Designing a minibinder against a Novosphingobium LprI family protein

The target is a lysozyme inhibitor LprI family protein from Novosphingobium.

Target sequence: MGPQTGNVHWGLERSECRRLSELDALLNRTYQSKMRSLSPKDRLSLRDSQRAWLAGLNESCGLGNDAKILDEATSDCFADEVRKRIAQLQQY

Starting binder: MSRKEELRRRARELKKRVKPEDFFLMGLILDAFESLLERDDFPEEVLDFIEDSIDIYTELVDEEEAEEAAEA

Structure prediction before any mutation:
């Protein structure tokens, strides 16, 4: 059945998923709203910036192709970086 | 089809529409949902949360696809 055996592990996975999914949804809504407000040239710049930010996020938080379950440390890393990016996008 | 099977199917189908360069974290979160849905010991409240999240993500992907079509 796998290594996890208790309510604490299961609950941690759920709360991490909830927090990240809520922040990720806000990030995407913020990004899409900003993209809709920009000229075609500025959209290309923002899209390039967003893709570069996502690539840096992957490296900064240590999540590779083998990540199967978000742990607390990785989840905290993503949450902190997503909050910062939302603020940056709101000022873009 | 059970609720868990239906939600797992919805997550898989949505992930096929997710472009990693635009929705990288969404893809990871959908993978986590599929893993959680394989377990037999999850309470019904977890299924409610996953369903709500998939609904929100579907709206985001639908909006992106509509915007791309309008720009084409």
């Amino acid at each position: 059945m796998g290594p996890q055996t208790g309510n604490v592990h299961w609950g941690l996975e759920r709360s991490e998923c909830r927090r990240l999914s809520e922040l990720d949804a806000l990030l995407n809504r913020t990004y899409q709203s900003k993209m809709r407000s920009l000229s075609p040239k500025d959209r290309l710049s923002l899209r390039d910036s967003q893709r570069a930010w996502l690539a840096g996020l992957n490296e900064s938080c240590g999540l590779g192709n083998d990540a199967k379950i978000l742990d607390e440390a990785t989840s905290d890393c993503f949450a902190d970086e997503v909050r910062k990016r939302i603020a940056q996008l709101q000022q873009y | 089809m059970s609720r868990k099977e239906e939600l797992r199917r919805r997550a898989r189908e949505l992930k096929k529409r997710v472009k990693p360069e635009d929705f990288f974290l969404m893809g990871l979160i959908l993978d986590a949902f599929e893993s959680l849905l394989e377990r037999d010991d999850f309470p019904e409240e977890v299924l409610d949360f996953i369903e709500d999240s998939i609904d929100i993500y579907t709206e985001l992907v639908d909006e992106e696809e509509a915007e791309e079509a309008a720009e084409a």

All structures and binding changes here are computational predictions, not measurements.

Mutant 1. We change the binder's Phe33 to Tyr and Phe42 to Ile. Phe33, in helix 2, grazes the target's Cys17 and Ser21, while Phe42, in a loop, rests on its Trp10. The mutant is predicted to bind worse than the starting design, which remains the reference. It has no reliable pose, so contacts cannot explain the loss.

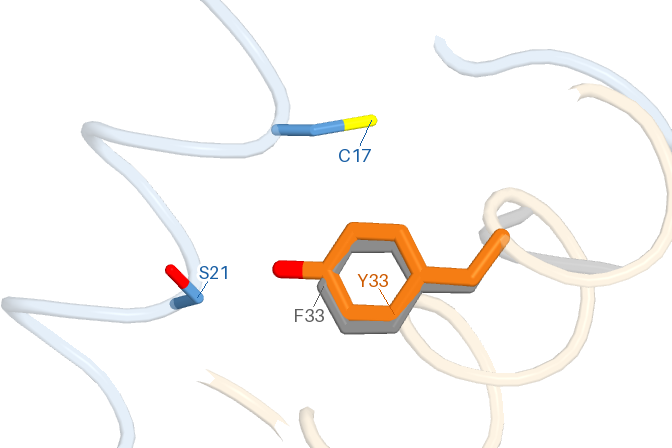
Phe33 to Tyr near the target's Cys17 and Ser21, with the mutant laid onto the earlier pose (old side chain gray, new orange, target residues blue). Throughout, dashed lines are the polar contacts of just the one model drawn; the text counts only contacts that most of the models share.

Mutant 2. The binder's Phe23 goes to Tyr and Ile29 to Val. Phe23, in a loop, brushes the target's Asn28 and Gln32; Ile29, in helix 2, sits against its Leu20, Ser21 and Asp24. Predicted affinity stands far below that of the reference. The pose is uncertain, though valine, a carbon shorter, might underfill the site.

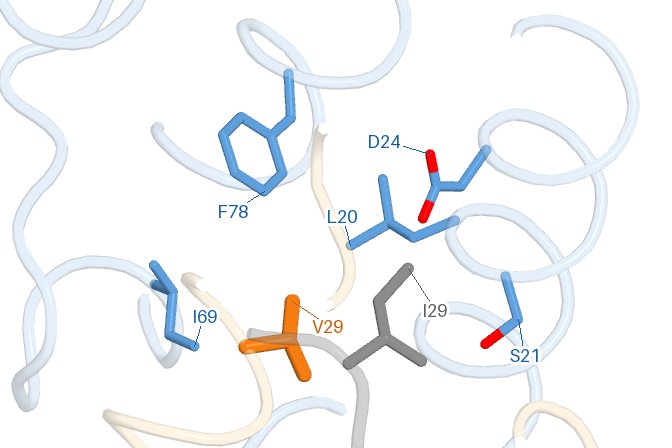
Ile29 to Val, with the target's Leu20, Ser21, Asp24, Ile69 and Phe78.

Mutant 3. Next come Phe42 to Val, at the contact with the target's Trp10, and Ser53 to Arg, in helix 3, where serine scarcely reaches the target's Ser21. Computed affinity increases greatly, and this becomes the reference. Val42 makes no lasting contact, but Arg53 lies against Ser21 and forms a salt bridge with the target's Glu22. The binder's Tyr57 also moves its hydrogen bond from Asp24 to the backbone of Ser21. Arginine's reach and charge may help, but neither change can be credited separately.

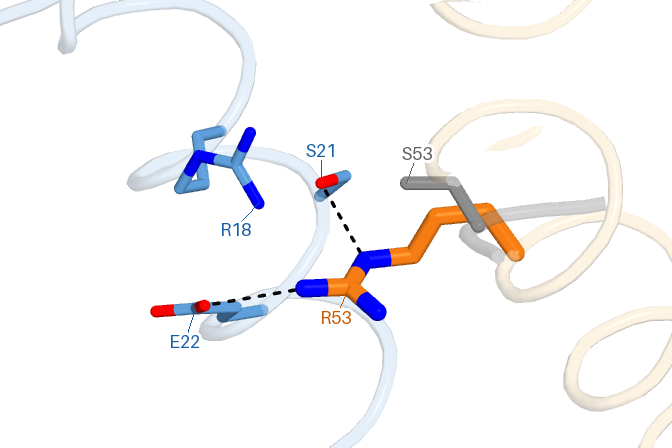
Ser53 to Arg, with the target's Arg18, Ser21 and Glu22.

Mutant 4. We change Glu64 to Gln in the binder's helix 3, where the glutamate pairs with the target's Arg47. The mutant is predicted to bind better, and we carry it forward. Gln64 only skims the target's Tyr31 and Gln32, and the binder's Glu68 loses its salt bridges too, so the contacts do not readily explain the gain. Perhaps a neutral amide costs less to shield from water here than a carboxylate.

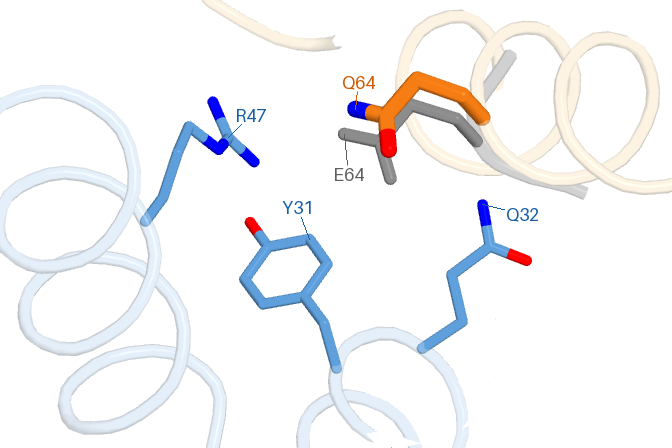
Glu64 to Gln, with the target's Tyr31, Gln32 and Arg47.

Mutant 5. In helix 3, Phe49 goes to Ser and Tyr57 to Phe. Phe49 covers the target's Cys17 and Arg18; Tyr57 touches its Ala25 and hydrogen-bonds to the Ser21 backbone. Predicted affinity stands well below that of the reference, which we keep. The binder shifts, Ser49 just reaches the target's Arg14, and Phe57 touches Ser21 without the hydrogen bond. Losing the broad ring at 49 is a plausible cause, though not isolated.

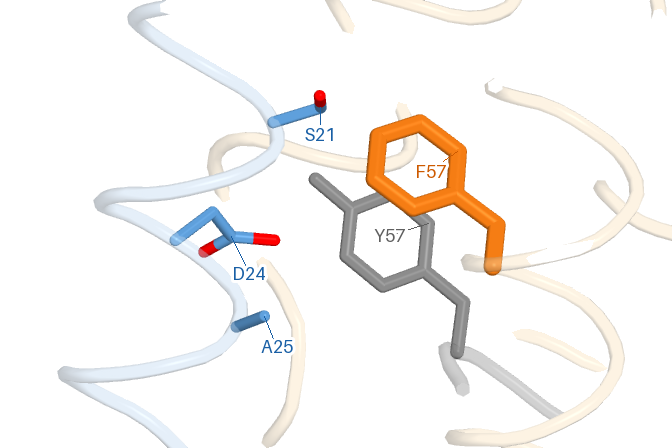
Tyr57 to Phe, with the target's Ser21, Asp24 and Ala25.

Mutant 6. We change Asp22 to Gln and Phe49 to His. Asp22, in a binder loop, forms a salt bridge with the target's Arg51, and Phe49 lies over its Cys17 and Arg18. Computed affinity decreases sharply, so neither change is kept. In a shifted pose, Gln22 grazes the target's Asn28 and Gln32, and His49 meets its Arg14 and Cys17. A smaller, polar ring may suit this patch poorly, and the lost charge pair could also matter.

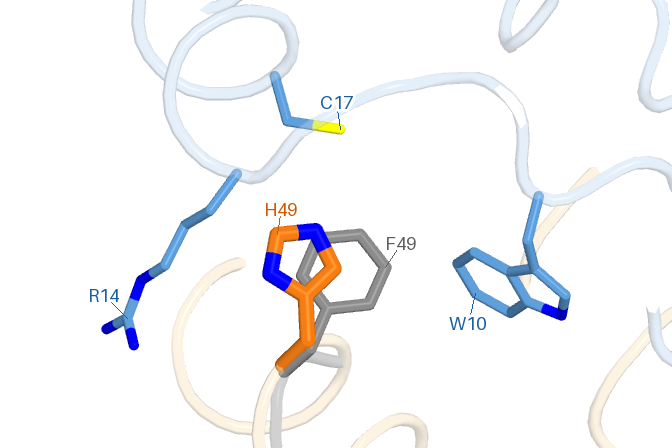
Phe49 to His near the target's Trp10, Arg14 and Cys17, with the old binder laid onto the new pose.

Mutant 7. At the end of helix 3, Glu67 goes to Phe and Glu71 to Met. Glu67 only brushes the target's Arg36, and Glu71 pairs with its Arg47. The mutant is expected to bind better and becomes the reference. Phe67 lies across the target's Gln32, Met35 and Arg36, and Met71 against its Leu44 and Arg47. The binder's Gln64 gains a hydrogen bond to Gln32, and Glu68 regains a salt bridge with Arg47. Together the new side chains seem to bury nonpolar surface, including the arginine stems.

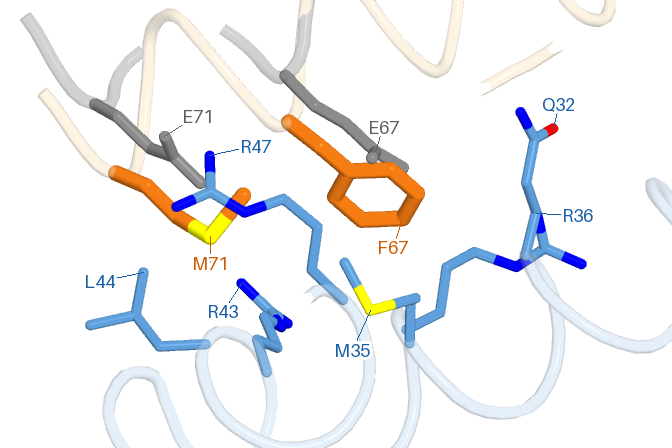
Glu67 to Phe and Glu71 to Met, with the target's Gln32, Met35, Arg36, Arg43, Leu44 and Arg47.

Mutant 8. We change Ile29 to Gln and Gln64 to Leu. Ile29 nestles against the target's Leu20, Ser21 and Asp24, and Gln64 hydrogen-bonds to its Gln32. Predicted affinity stands far below that of the reference, and we discard both. Gln29 hydrogen-bonds to Ser21 but leaves Leu20, Leu64 makes only glancing contact, and the binder's Leu28 comes off the target's Ala67 and Phe78. The new polar bond probably cannot repay the lost packing and the lost bond to Gln32.

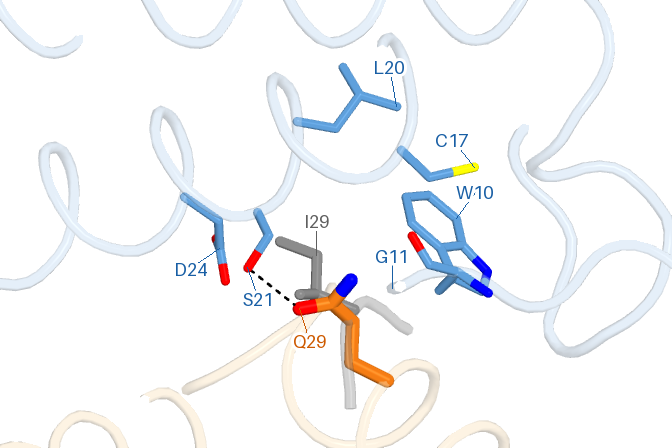
Ile29 to Gln, with the target's Trp10, Gly11, Cys17, Leu20, Ser21 and Asp24.

Mutant 9. In helix 3, Leu60 goes to Trp and Phe67 to Met. Leu60 rests on the target's Asn28 and Arg29, and Phe67 on its Gln32, Met35 and Arg36. Computed affinity decreases, and the reference stays. Trp60 reaches the target's Ala25 as well, and Met67 meets Met35 and Arg43, but the binder shifts and its Leu25 leaves the target's Phe78. The bulky indole may gain local contact at the expense of fit elsewhere.

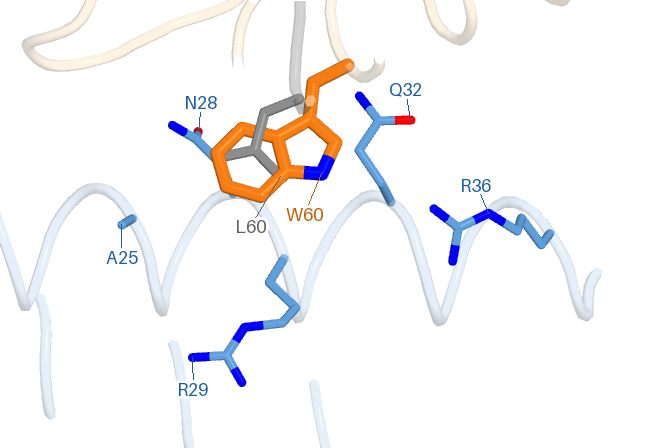
Leu60 to Trp, with the target's Ala25, Asn28, Arg29, Gln32 and Arg36.

Mutant 10. We change Tyr57 to Ala, removing a ring that touches the target's Ser21 and Ala25 and hydrogen-bonds to the Ser21 backbone. The mutant is predicted to bind about equally, and we keep the reference. Ala57 has no stable contact, but the binder's Arg53 takes up a bond to that backbone, perhaps compensating. The tyrosine looks dispensable, which points toward Phe49 to Ser as the trouble in mutant 5.

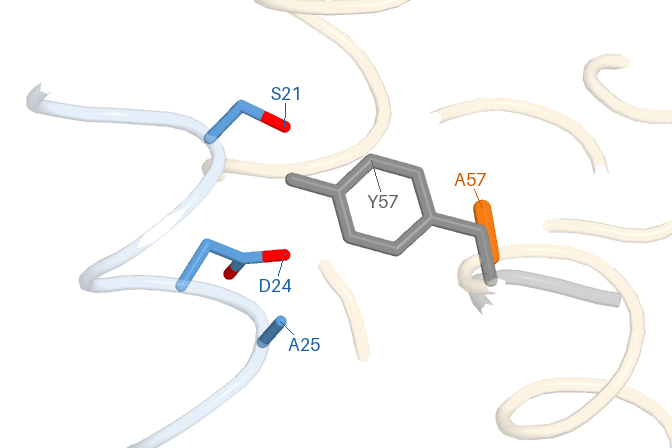
Tyr57 to Ala, with the target's Ser21, Asp24 and Ala25.

Mutant 11. In helix 3, Arg53 goes to Phe and Ile56 to Tyr. Arg53 bonds to the target's Ser21 and Glu22, while Ile56 skims its Ala25 and Arg29. Predicted affinity stands well below that of the reference, so neither is retained. Phe53 makes little contact, Tyr56 settles on Ser21, and the binder shifts, pulling its Ile29 off Ser21 and Asp24. The new rings may crowd this part of the target helix.

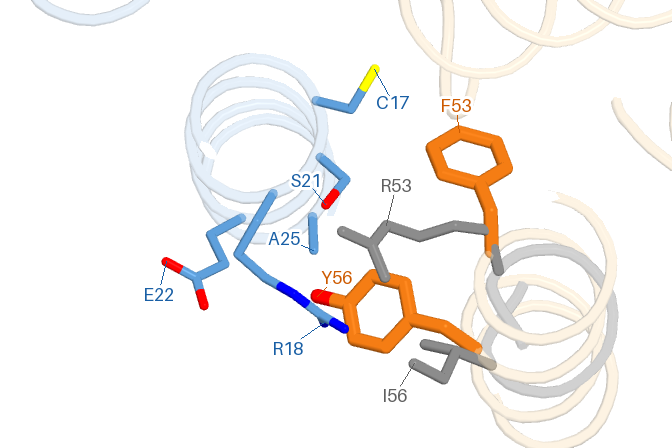
Arg53 to Phe and Ile56 to Tyr near the target's Cys17, Arg18, Ser21, Glu22 and Ala25, with the old binder laid onto the new pose.

Mutant 12. We change Glu38 to Asp and Glu45 to Ala. Glu38, in helix 2, has no persistent partner; Glu45, in helix 3, pairs with the target's Arg18. Computed affinity is roughly maintained, and the reference stays. Asp38 likewise finds no partner, and Ala45 hardly reaches Arg18. The salt bridge seems worth little, perhaps because water competes well for these charges.

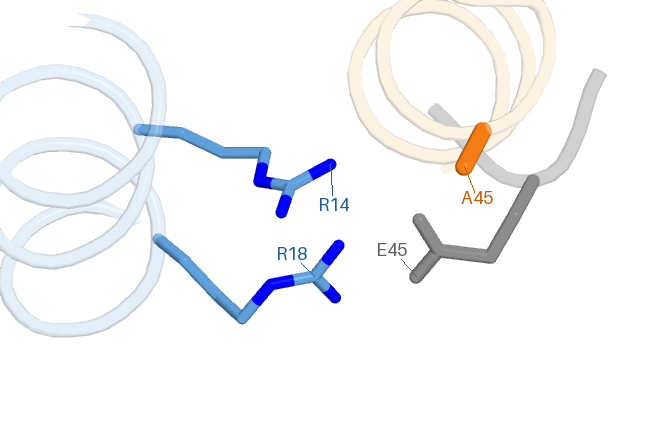
Glu45 to Ala, with the target's Arg14 and Arg18.

Mutant 13. The binder's Ile29 goes to Trp and Gln64 to Tyr, replacing the residues that meet the target's Leu20, Ser21 and Asp24 and its Gln32, respectively. The mutant is expected to bind much worse and is dropped. The pose shifts, Trp29 lies instead on the target's Val8 and Cys17, and Tyr64 grazes Gln32 without a hydrogen bond. Smaller, polar and larger residues at 29 have all accompanied large predicted losses, suggesting a close fit for isoleucine, although each came with another change.

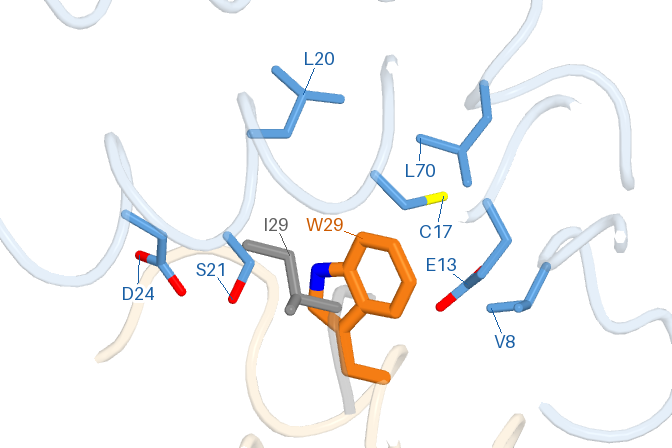
Ile29 to Trp, with the target's Val8, Glu13, Cys17, Leu20, Ser21, Asp24 and Leu70.

Mutant 14. We change Glu21 to Arg and Leu25 to Met. Glu21, in a loop, lies against the target's Arg51, and Leu25, in helix 2, against its Asp24 and Phe78. Predicted affinity stands far below that of the reference, which we keep. Met25 has the same partners as leucine, while Arg21 brings a positive charge close to Arg51. Repulsion is the likelier explanation, though methionine may also fit less well.

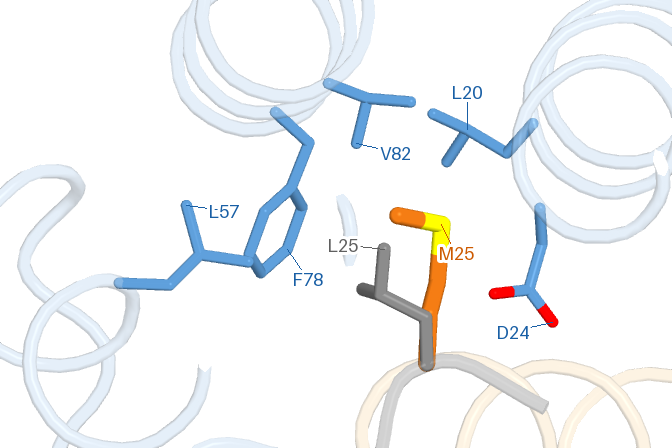
Leu25 to Met, with the target's Leu20, Asp24, Leu57, Phe78 and Val82.

Mutant 15. Met26 goes to Gln and Glu68 to Asp. Met26, in helix 2, brushes the target's Asp24 and Asn28; Glu68, in helix 3, forms salt bridges with its Arg47 and Arg51. Computed affinity decreases steeply, and both are discarded. Gln26 gains a hydrogen bond to Asp24, but Asp68 holds only Arg47, and the binder's Leu28 leaves the target's Phe78. Aspartate may be too short to span both arginines, and the loosened packing may add to the cost.

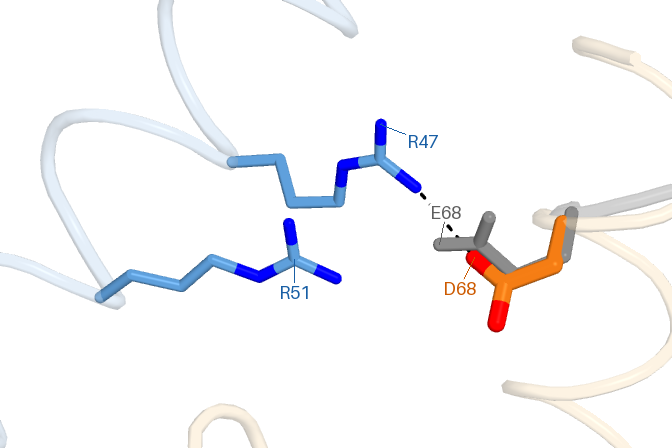
Glu68 to Asp, with the target's Arg47 and Arg51.

Mutant 16. We change Arg53 to Ala and Phe67 to Leu. Arg53 engages the target's Ser21 and Glu22, and Phe67 its Gln32, Met35 and Arg36. The mutant is predicted to bind about as well, and the reference stays. Ala53 loses contact, while Leu67 keeps the phenylalanine's partners. Position 67 apparently needs no ring, and Arg53 looks less important than mutant 3 suggested. Mutant 11 may therefore have suffered more from added bulk than from lost charge.

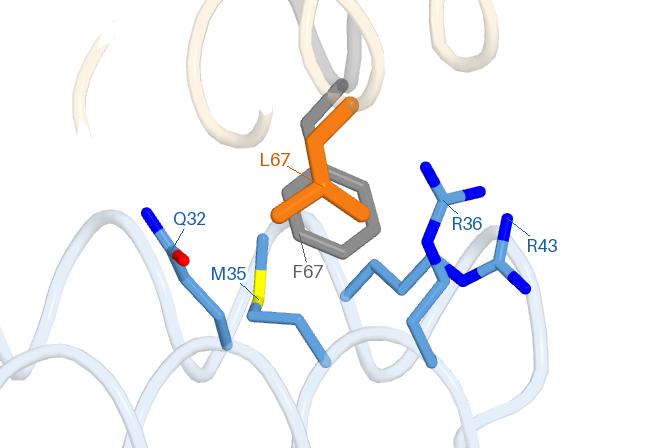
Phe67 to Leu, with the target's Gln32, Met35, Arg36 and Arg43.

The best design is mutant 7, which carries Phe42 to Val, Ser53 to Arg, Glu64 to Gln, Glu67 to Phe and Glu71 to Met. It has a confidently modelled interface and is predicted to bind far better than the start.

Final binder: MSRKEELRRRARELKKRVKPEDFFLMGLILDAFESLLERDDVPEEVLDFIEDRIDIYTELVDEQEAFEAAMA

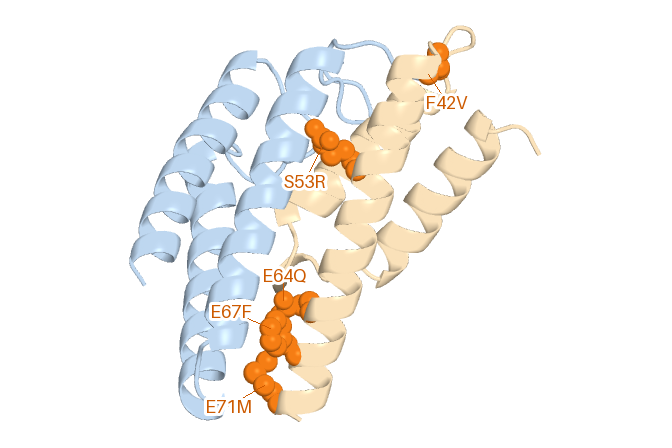
The final complex, with the target pale blue, the binder pale orange and side chains that differ from the start as orange spheres.

For this target, the predictions favor close nonpolar packing, though most evidence comes from paired changes. The binder's Phe24, Leu25 and Leu28 gather around the target's Phe78, Ile29 fits against its Leu20 and Ser21, and Phe49 covers its Cys17 and Arg18. Further along, the models favor leucine at 60, neutral glutamine at 64, phenylalanine or leucine at 67 against the target's Met35, and methionine at 71 against its Leu44.

Near the target's Arg47 and Arg51, they favor keeping the binder's Glu21, Asp22 and full-length Glu68, whereas its Glu45, Arg53 and Tyr57 appear individually replaceable. They argue against positive charge beside Arg51, resizing Ile29, polar residues at 29 or 49, and added rings around 53, 56 and 60. A new hydrogen bond is not expected to make up for disturbed packing.